Substitutions in a nanobody against a BFN domain-containing protein

The target, a BFN domain-containing protein: MLHKVDILGLALDQDSKTPILVLKTVDTQETIPIWIGLLEATAIASALQEVHFERPMTHDLFKNFIAMMHVDVERIEVCDLKENTFYARIYFASGDNEFSIDARPSDAVAMAVRFSAPVFVDEKVIAALKPDGGARTYEVKDKSEEGKKWAEYLASLSPDDFGKYKV

The starting nanobody, numbered sequentially along its chain: QVQLVESGGGLVQPGGSLRLSCAASRSSKRFIDMGWYRQAPGKERESVASHITGGRTDYADSVKGRFTISRDNAKNTVYLQMNSLKPEDTAVYYCTTILSGSSSYSWGQGTQVTVSS

Modelled complex:
Amino acid sequence: MLHKVDILGLALDQDSKTPILVLKTVDTQETIPIWIGLLEATAIASALQEVHFERPMTHDLFKNFIAMMHVDVERIEVCDLKENTFYARIYFASGDNEFSIDARPSDAVAMAVRFSAPVFVDEKVIAALKPDGGARTYEVKDKSEEGKKWAEYLASLSPDDFGKYKV
Amino acid sequence: QVQLVESGGGLVQPGGSLRLSCAASRSSKRFIDMGWYRQAPGKERESVASHITGGRTDYADSVKGRFTISRDNAKNTVYLQMNSLKPEDTAVYYCTTILSGSSSYSWGQGTQVTVSS
Repeated sequence: MLHKVDILGLALDQDSKTPILVLKTVDTQETIPIWIGLLEATAIASALQEVHFERPMTHDLFKNFIAMMHVDVERIEVCDLKENTFYARIYFASGDNEFSIDARPSDAVAMAVRFSAPVFVDEKVIAALKPDGGARTYEVKDKSEEGKKWAEYLASLSPDDFGKYKV
Repeated sequence: QVQLVESGGGLVQPGGSLRLSCAASRSSKRFIDMGWYRQAPGKERESVASHITGGRTDYADSVKGRFTISRDNAKNTVYLQMNSLKPEDTAVYYCTTILSGSSSYSWGQGTQVTVSS
């Protein structure tokens, strides 16, 4: 099941100084933290604050191209979490045609903010974030039903438990 | 903003059926998500079913196999067929939508569904 989320904002991990994109489910009020890079955080922040640069940055250039092609961004989905990697898709519409591409959640959200598009998170991503005694090799799960403490799971990890992202 | 008008609620016995309808006002924008939330007394609002472009249909586990969402695009109307109703389904049911160019839900006024013997 897909859950509609609100973008709460960006936070900074105090220890690693790594940005965290914070999402919250509309229906279950669950917090979903996603580690992102500084450049990606800047792209999201600039859109949220409506900051305009003298020259178009990469996400603004992509927005300009999409608009020139008469394409809309309909929504994004954070669709999977495997081996500490978050997966997302950006869904586009052009007339009656719909298509999508794979993206990092950070880039997908950066585009969603620019196009005022809704953000959804798949239930399996929420389940995969469930804390499991803390700290460790991330595991894909037992099917336990209670997690509900995804923010607590993240808080139980050190900043070094998060992998570095790559461009 | 889009207006959403629900209908089809009422009182029904356990095991009965109801069909909810939600008519949306005309809009030049696309309907990204059309669906249903419900709120039982003393509980928080929960998602029941949704019809999402590209994502098809989704259901809450509590209603899967009993409820069916369908959509008439020509009339901008979404339906919720509710079968095998239980007392736990008693709630106010709200129609919801997300229009293209909006990142948040528009809500109807709600229709009461009561399942009681």

All structures and binding outcomes here are predictions from computed models, not measurements.

The starting nanobody is the first reference. Its CDR3 residue Tyr105 rests against target Lys4. Does p.Tyr105Gly damage binding?

Prediction: It does; binding suffers greatly, and the model finds no reliable pose. Glycine removes the ring and loosens the backbone, either of which could unsettle the loop.

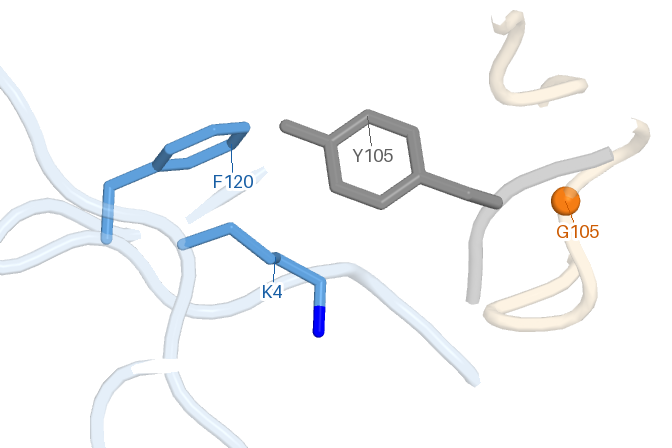
The p.Tyr105Gly variant is laid onto the reference pose near target Lys4 and Phe120, with old side chains gray, new ones orange and target residues blue. Throughout, dashed lines are the polar contacts of just the one model drawn; the text goes by what most predictions agree on, which may be fewer bonds.

Gly101, also in CDR3, just grazes target Phe115 and Ser116. Does p.Gly101Ser tend to improve or spoil binding?

Prediction: It tends to spoil it, leaving the docking uncertain. The loop may need glycine's small size or its unusual backbone angles here.

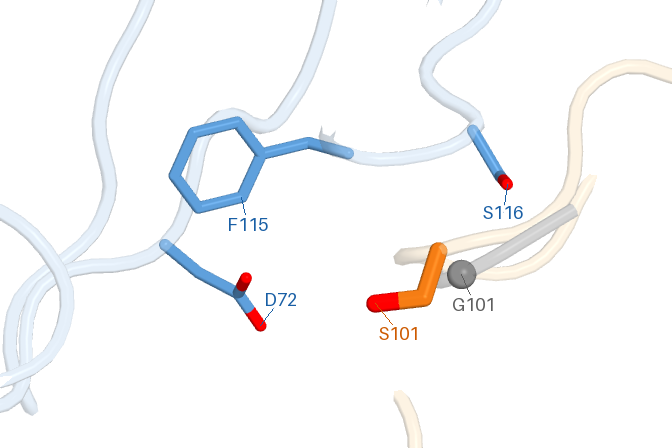
The p.Gly101Ser substitution is shown with target Asp72, Phe115 and Ser116.

The nanobody's Thr53 hydrogen-bonds to target Arg75, Gly55 has no lasting contact, and Ser103 makes backbone hydrogen bonds with target Lys4 and Ser116. Is a variant with p.Thr53Gln, p.Gly55Arg and p.Ser103Lys an improvement on the reference?

Prediction: No, a large step backward, with no dependable pose. Longer side chains may crowd the hydrogen-bonding sites, but no one substitution can be blamed.

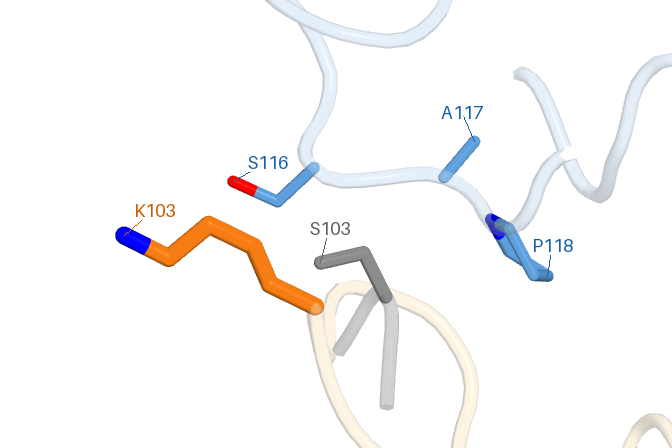
The variant is laid onto the reference pose, showing p.Ser103Lys with target Ser116, Ala117 and Pro118.

Ile32 in CDR1 leans on target Glu74, Thr53 in CDR2 bonds to target Arg75, and Ser102 in CDR3 pairs its backbone with that of target Ser116. Is binding impaired by combining p.Ile32Val, p.Thr53Ser and p.Ser102Asn?

Prediction: Not at all; it is enhanced, and this variant becomes the reference. Val32 touches both target Glu74 and Arg75, Ser53 hydrogen-bonds to both, and Asn102 keeps the backbone pairing. The nanobody's Arg30 also gains a salt bridge to target Asp72. Trimming two side chains may let the loops sit closer, though the credit belongs to the set.

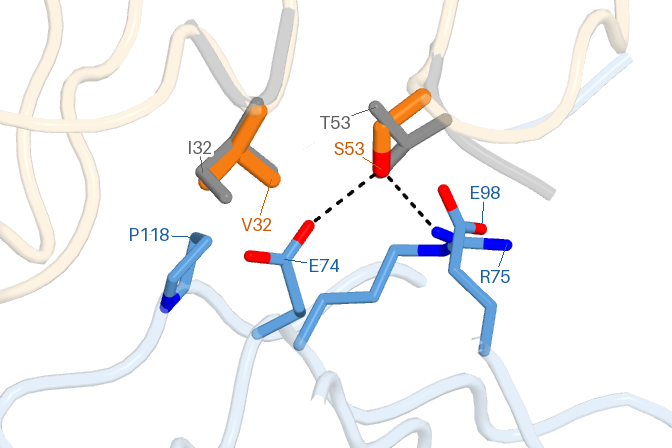
The p.Thr53Ser and p.Ile32Val substitutions are shown with target Glu74, Arg75, Glu98 and Pro118.

In CDR3, Ser103 bonds to target Lys4 and Ser116, Ser104 has no stable partner, and Tyr105 lies against target Lys4 and Val26. Which binds more tightly, the reference or a variant with p.Ser103Leu, p.Ser104Met and p.Tyr105Gln?

Prediction: The reference, by a wide margin. The variant cannot be placed with confidence. Extra bulk at 103 and loss of the ring at 105 are both plausible causes.

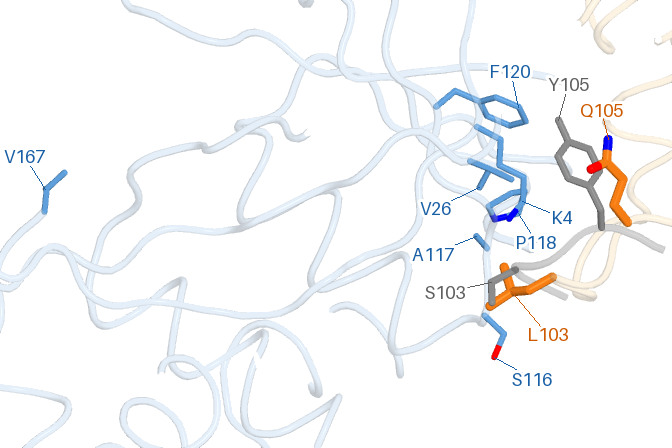
The p.Ser103Leu and p.Tyr105Gln substitutions are shown with target Lys4, Val26, Ser116 and Pro118.

Ile52 in CDR2 contacts target Leu2 and Arg75. Does p.Ile52Leu damage binding?

Prediction: It doesn't; binding improves, making this the new reference. Leu52 stays against target Arg75 and trades target Leu2 for Phe120. Leucine is the same size as isoleucine but branches farther from the backbone, which probably suits packing against that aromatic ring.

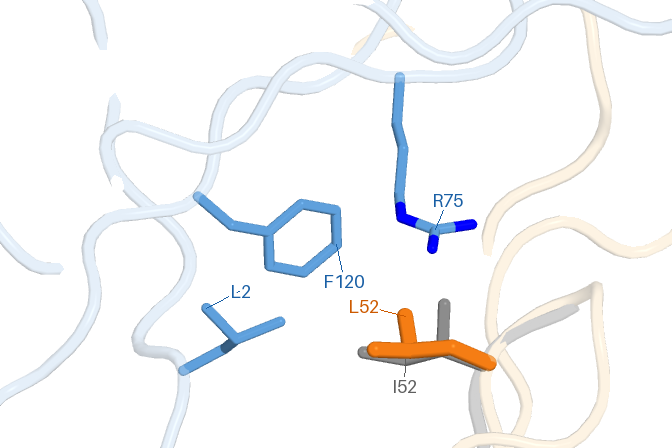
The p.Ile52Leu substitution is shown with target Leu2, Arg75 and Phe120.

The nanobody's Val32 now touches target Glu74 and Arg75, Leu52 touches target Arg75 and Phe120, and Ser104 remains unengaged. Do p.Val32Ile, p.Leu52Ile and p.Ser104Asp together tend to improve or spoil binding?

Prediction: They tend to spoil it. Ile32 loses target Arg75, and Ile52 returns from target Phe120 to Leu2. Asp104 forms a salt bridge with target Lys4 but sits near the like-charged target Asp6. The nanobody also loses Asp33's contact with target Phe120 and Gly54's backbone bond to target Glu98. Undoing earlier packing is a likely cause.

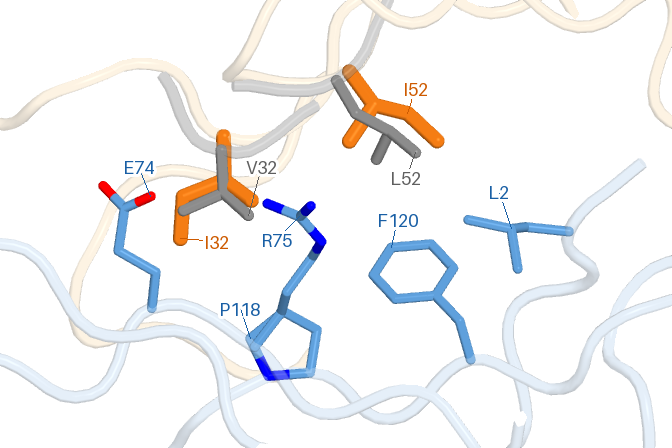
The p.Val32Ile and p.Leu52Ile substitutions are shown with target Leu2, Glu74, Arg75 and Phe120.

Arg30 in CDR1 forms salt bridges with target Asp72 and Glu74. In CDR3, Gly101 brushes target Phe115 and Ser116, while Ser103 bonds to target Lys4 and Ser116. Does a variant with p.Arg30Lys, p.Gly101His and p.Ser103Ile improve on the reference?

Prediction: No, it falls far behind and has no trustworthy pose. This fits the earlier hints that nanobody positions 101 and 103 have little spare room, without isolating either.

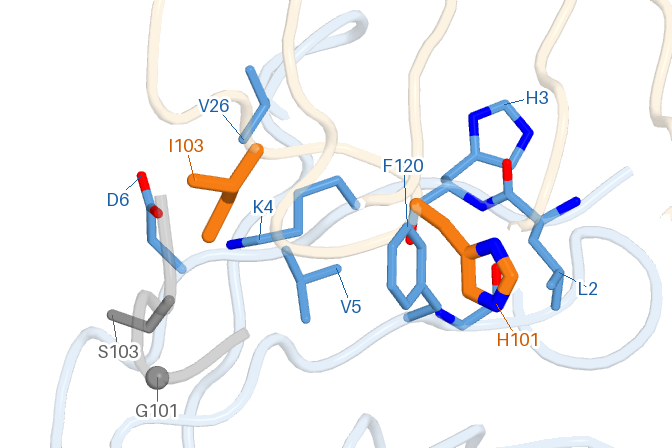
The variant is laid onto the reference pose, showing p.Ser103Ile and p.Gly101His with target residues including Lys4, Val26 and Phe120.

The nanobody's Leu52 sits against target Arg75 and Phe120, Asn102 pairs with the backbone of target Ser116, and Ser104 makes no regular contact. Is binding impaired by p.Leu52Ile, p.Asn102Arg and p.Ser104Asp together?

Prediction: Yes, it is impaired. Ile52 again exchanges target Phe120 for Leu2, and Asp104 lies near target Asp6 without a compensating salt bridge. Arg102 retains the backbone bond, but the nanobody's Arg30 loses its salt bridge to target Asp72. Since leucine alone helped at 52, its removal probably contributes.

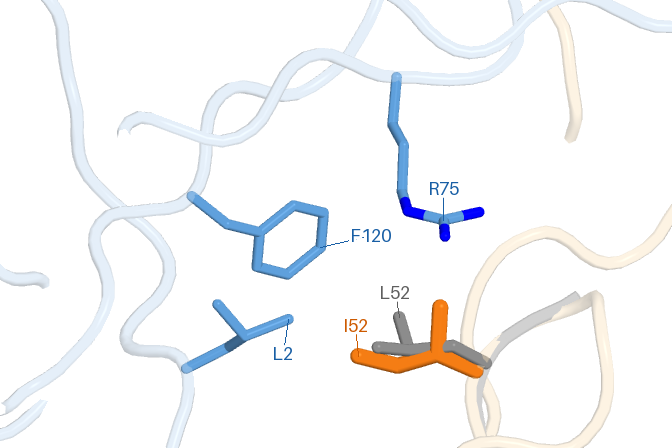
The p.Leu52Ile substitution is shown with target Leu2, Arg75 and Phe120.

On the nanobody, Arg30 bridges target Asp72 and Glu74, Asn102 bonds to target Ser116, and Tyr105 covers target Lys4. Which binds more tightly, a variant with p.Arg30Lys, p.Asn102Leu and p.Tyr105His, or the reference?

Prediction: The reference does, by far. Lys30 keeps the salt bridge to target Glu74 and bonds to the backbone of target Gly95, but loses target Asp72. Leu102 and His105 preserve their predecessors' contacts, while the nanobody's Asp33 and Tyr37 lose target Phe120 and Asp27, respectively. Lysine may span two acids less well than arginine's broad tip, though the contacts do not fully explain so large a drop.

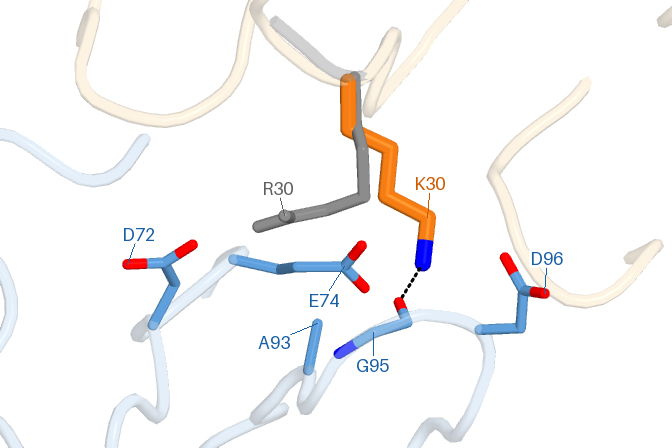
The p.Arg30Lys substitution is shown with target Asp72, Glu74 and Gly95.

Ser104 in CDR3 has no consistent target contact. Does p.Ser104Asp on its own damage binding?

Prediction: It doesn't; binding is about the same, and the reference stays. Attraction through a new salt bridge to target Lys4 may be offset by repulsion from target Asp6. This suggests that the two earlier variants carrying Asp104 were set back mainly by their other substitutions.

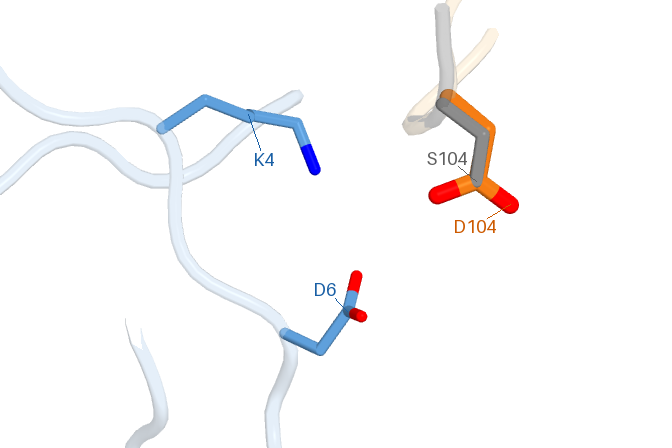
The p.Ser104Asp substitution is shown with target Lys4 and Asp6.

The nanobody's Arg30 pairs with target Asp72 and Glu74, Asp33 lies against target Phe120, and Asp58 touches target Met1 and bonds to the backbone of target Leu2. Do p.Arg30Leu, p.Asp33Ser and p.Asp58Glu together tend to improve or spoil binding?

Prediction: They tend to spoil it severely. Leu30 touches target Glu74 but cannot form salt bridges, Ser33 disengages, and Glu58 meets target Leu2 without the hydrogen bond. The nanobody's Tyr37 contact and the backbone bonds from Ser53 and Gly54 also disappear. The cost is probably spread across these losses.

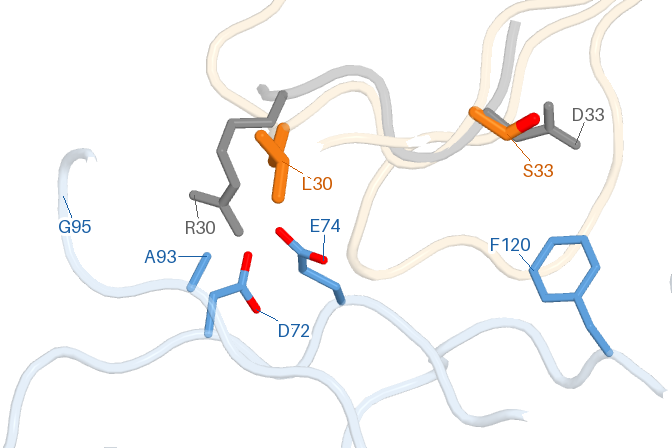
The p.Arg30Leu and p.Asp33Ser substitutions are shown with target Asp72, Glu74 and Phe120.

Val32 in CDR1 meets target Glu74 and Arg75. In CDR2, Gly54 makes a backbone bond to target Glu98, and Tyr59 skims target Met1. Is a variant with p.Val32Ile, p.Gly54Val and p.Tyr59Leu an improvement on the reference?

Prediction: No, a step backward. Ile32 swaps target Arg75 for Pro118, Val54 touches target Glu98 without the bond, and Leu59 still only skims target Met1. The nanobody's Leu52 loses target Phe120, and Ser53 loses its bonds to target Arg75. Added bulk at 32 or 54 may displace CDR2.

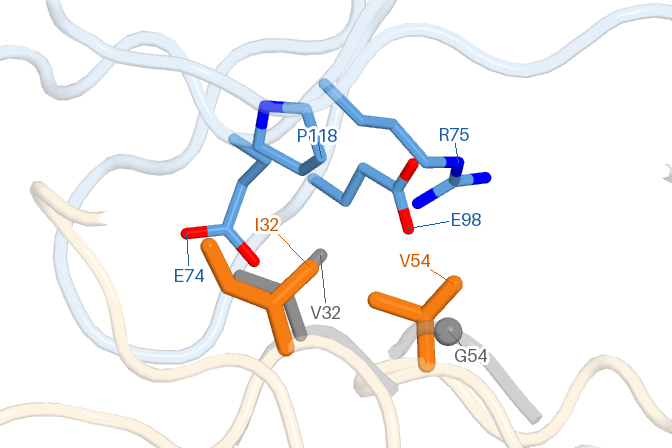
The p.Val32Ile and p.Gly54Val substitutions are shown with target Glu74, Arg75, Glu98 and Pro118.

Lys29 and Phe31 in CDR1 and Ser100 in CDR3 all lack persistent target contacts. Is binding impaired by p.Lys29Arg, p.Phe31Ile and p.Ser100Thr together?

Prediction: No, it is enhanced, and this variant becomes the reference. Arg29 and Ile31 still have no steady partners, Thr100 grazes target Glu74, and the nanobody's Ser103 now also packs against target Ser116. These small changes hardly explain the gain, which may come from altered loop shape.

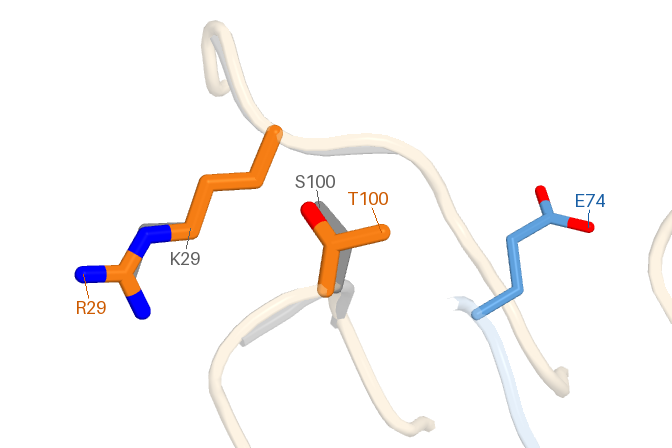
The p.Ser100Thr and p.Lys29Arg substitutions are shown with target Glu74.

Ser53 in CDR2 hydrogen-bonds to target Glu74 and Arg75, with a further backbone bond to the latter. Which binds more tightly, the p.Ser53Leu variant or the reference?

Prediction: The reference does. Leu53 keeps the backbone bond and rests on target Glu74, but has no hydroxyl for the other bonds. The nanobody's Gly54 also loses its bond to target Glu98. This charged patch appears to prefer a small hydrogen-bonding side chain.

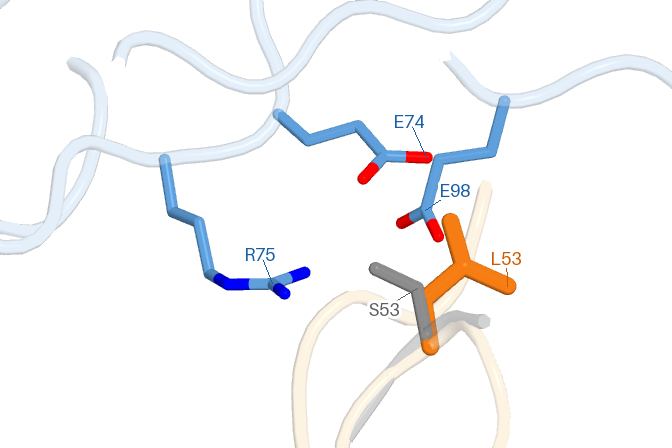
The p.Ser53Leu substitution is shown with target Glu74, Arg75 and Glu98.

The best design overall carries p.Lys29Arg, p.Phe31Ile, p.Ile32Val, p.Ile52Leu, p.Thr53Ser, p.Ser100Thr and p.Ser102Asn. It has a confidently modelled interface and is predicted to bind far better than the starting nanobody.

Its sequence: QVQLVESGGGLVQPGGSLRLSCAASRSSRRIVDMGWYRQAPGKERESVASHLSGGRTDYADSVKGRFTISRDNAKNTVYLQMNSLKPEDTAVYYCTTILTGNSSYSWGQGTQVTVSS

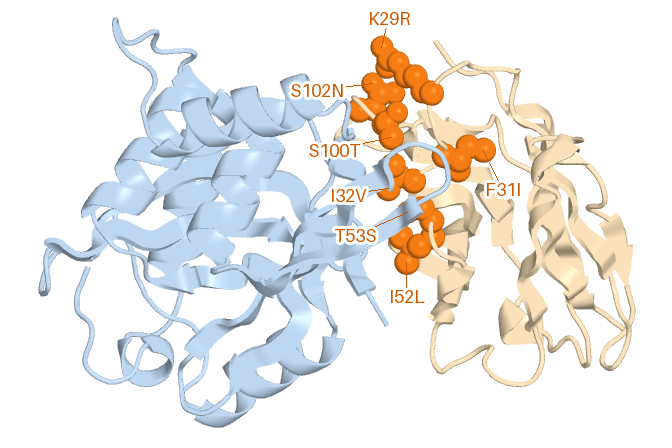
The whole final complex is shown with the target pale blue, the nanobody pale orange and side chains that differ from the start as orange spheres.

Around target Asp72, Glu74, Arg75 and Phe120, the predictions favor a nanobody with leucine at 52 for packing and a small hydroxyl side chain at 53 for hydrogen bonding. With support only from combined substitutions, they also favor arginine at 30, compact valine at 32, aspartate at 33 and 58, and glycine at 54. In the final model, the nanobody's Arg56 adds salt bridges to target Glu77 and Asp122, although it was never varied.

Along target Lys4 and Ser116, the predictions favor a CDR3 with glycine at 101, backbone hydrogen bonds from 102 and 103, and tyrosine at 105. They argue against adding a side chain at 101 or stripping the ring from 105 and, less directly, against bulk at 103. An acid at 104 brings no predicted gain, probably because target Asp6 lies so close to the Lys4 it could pair with.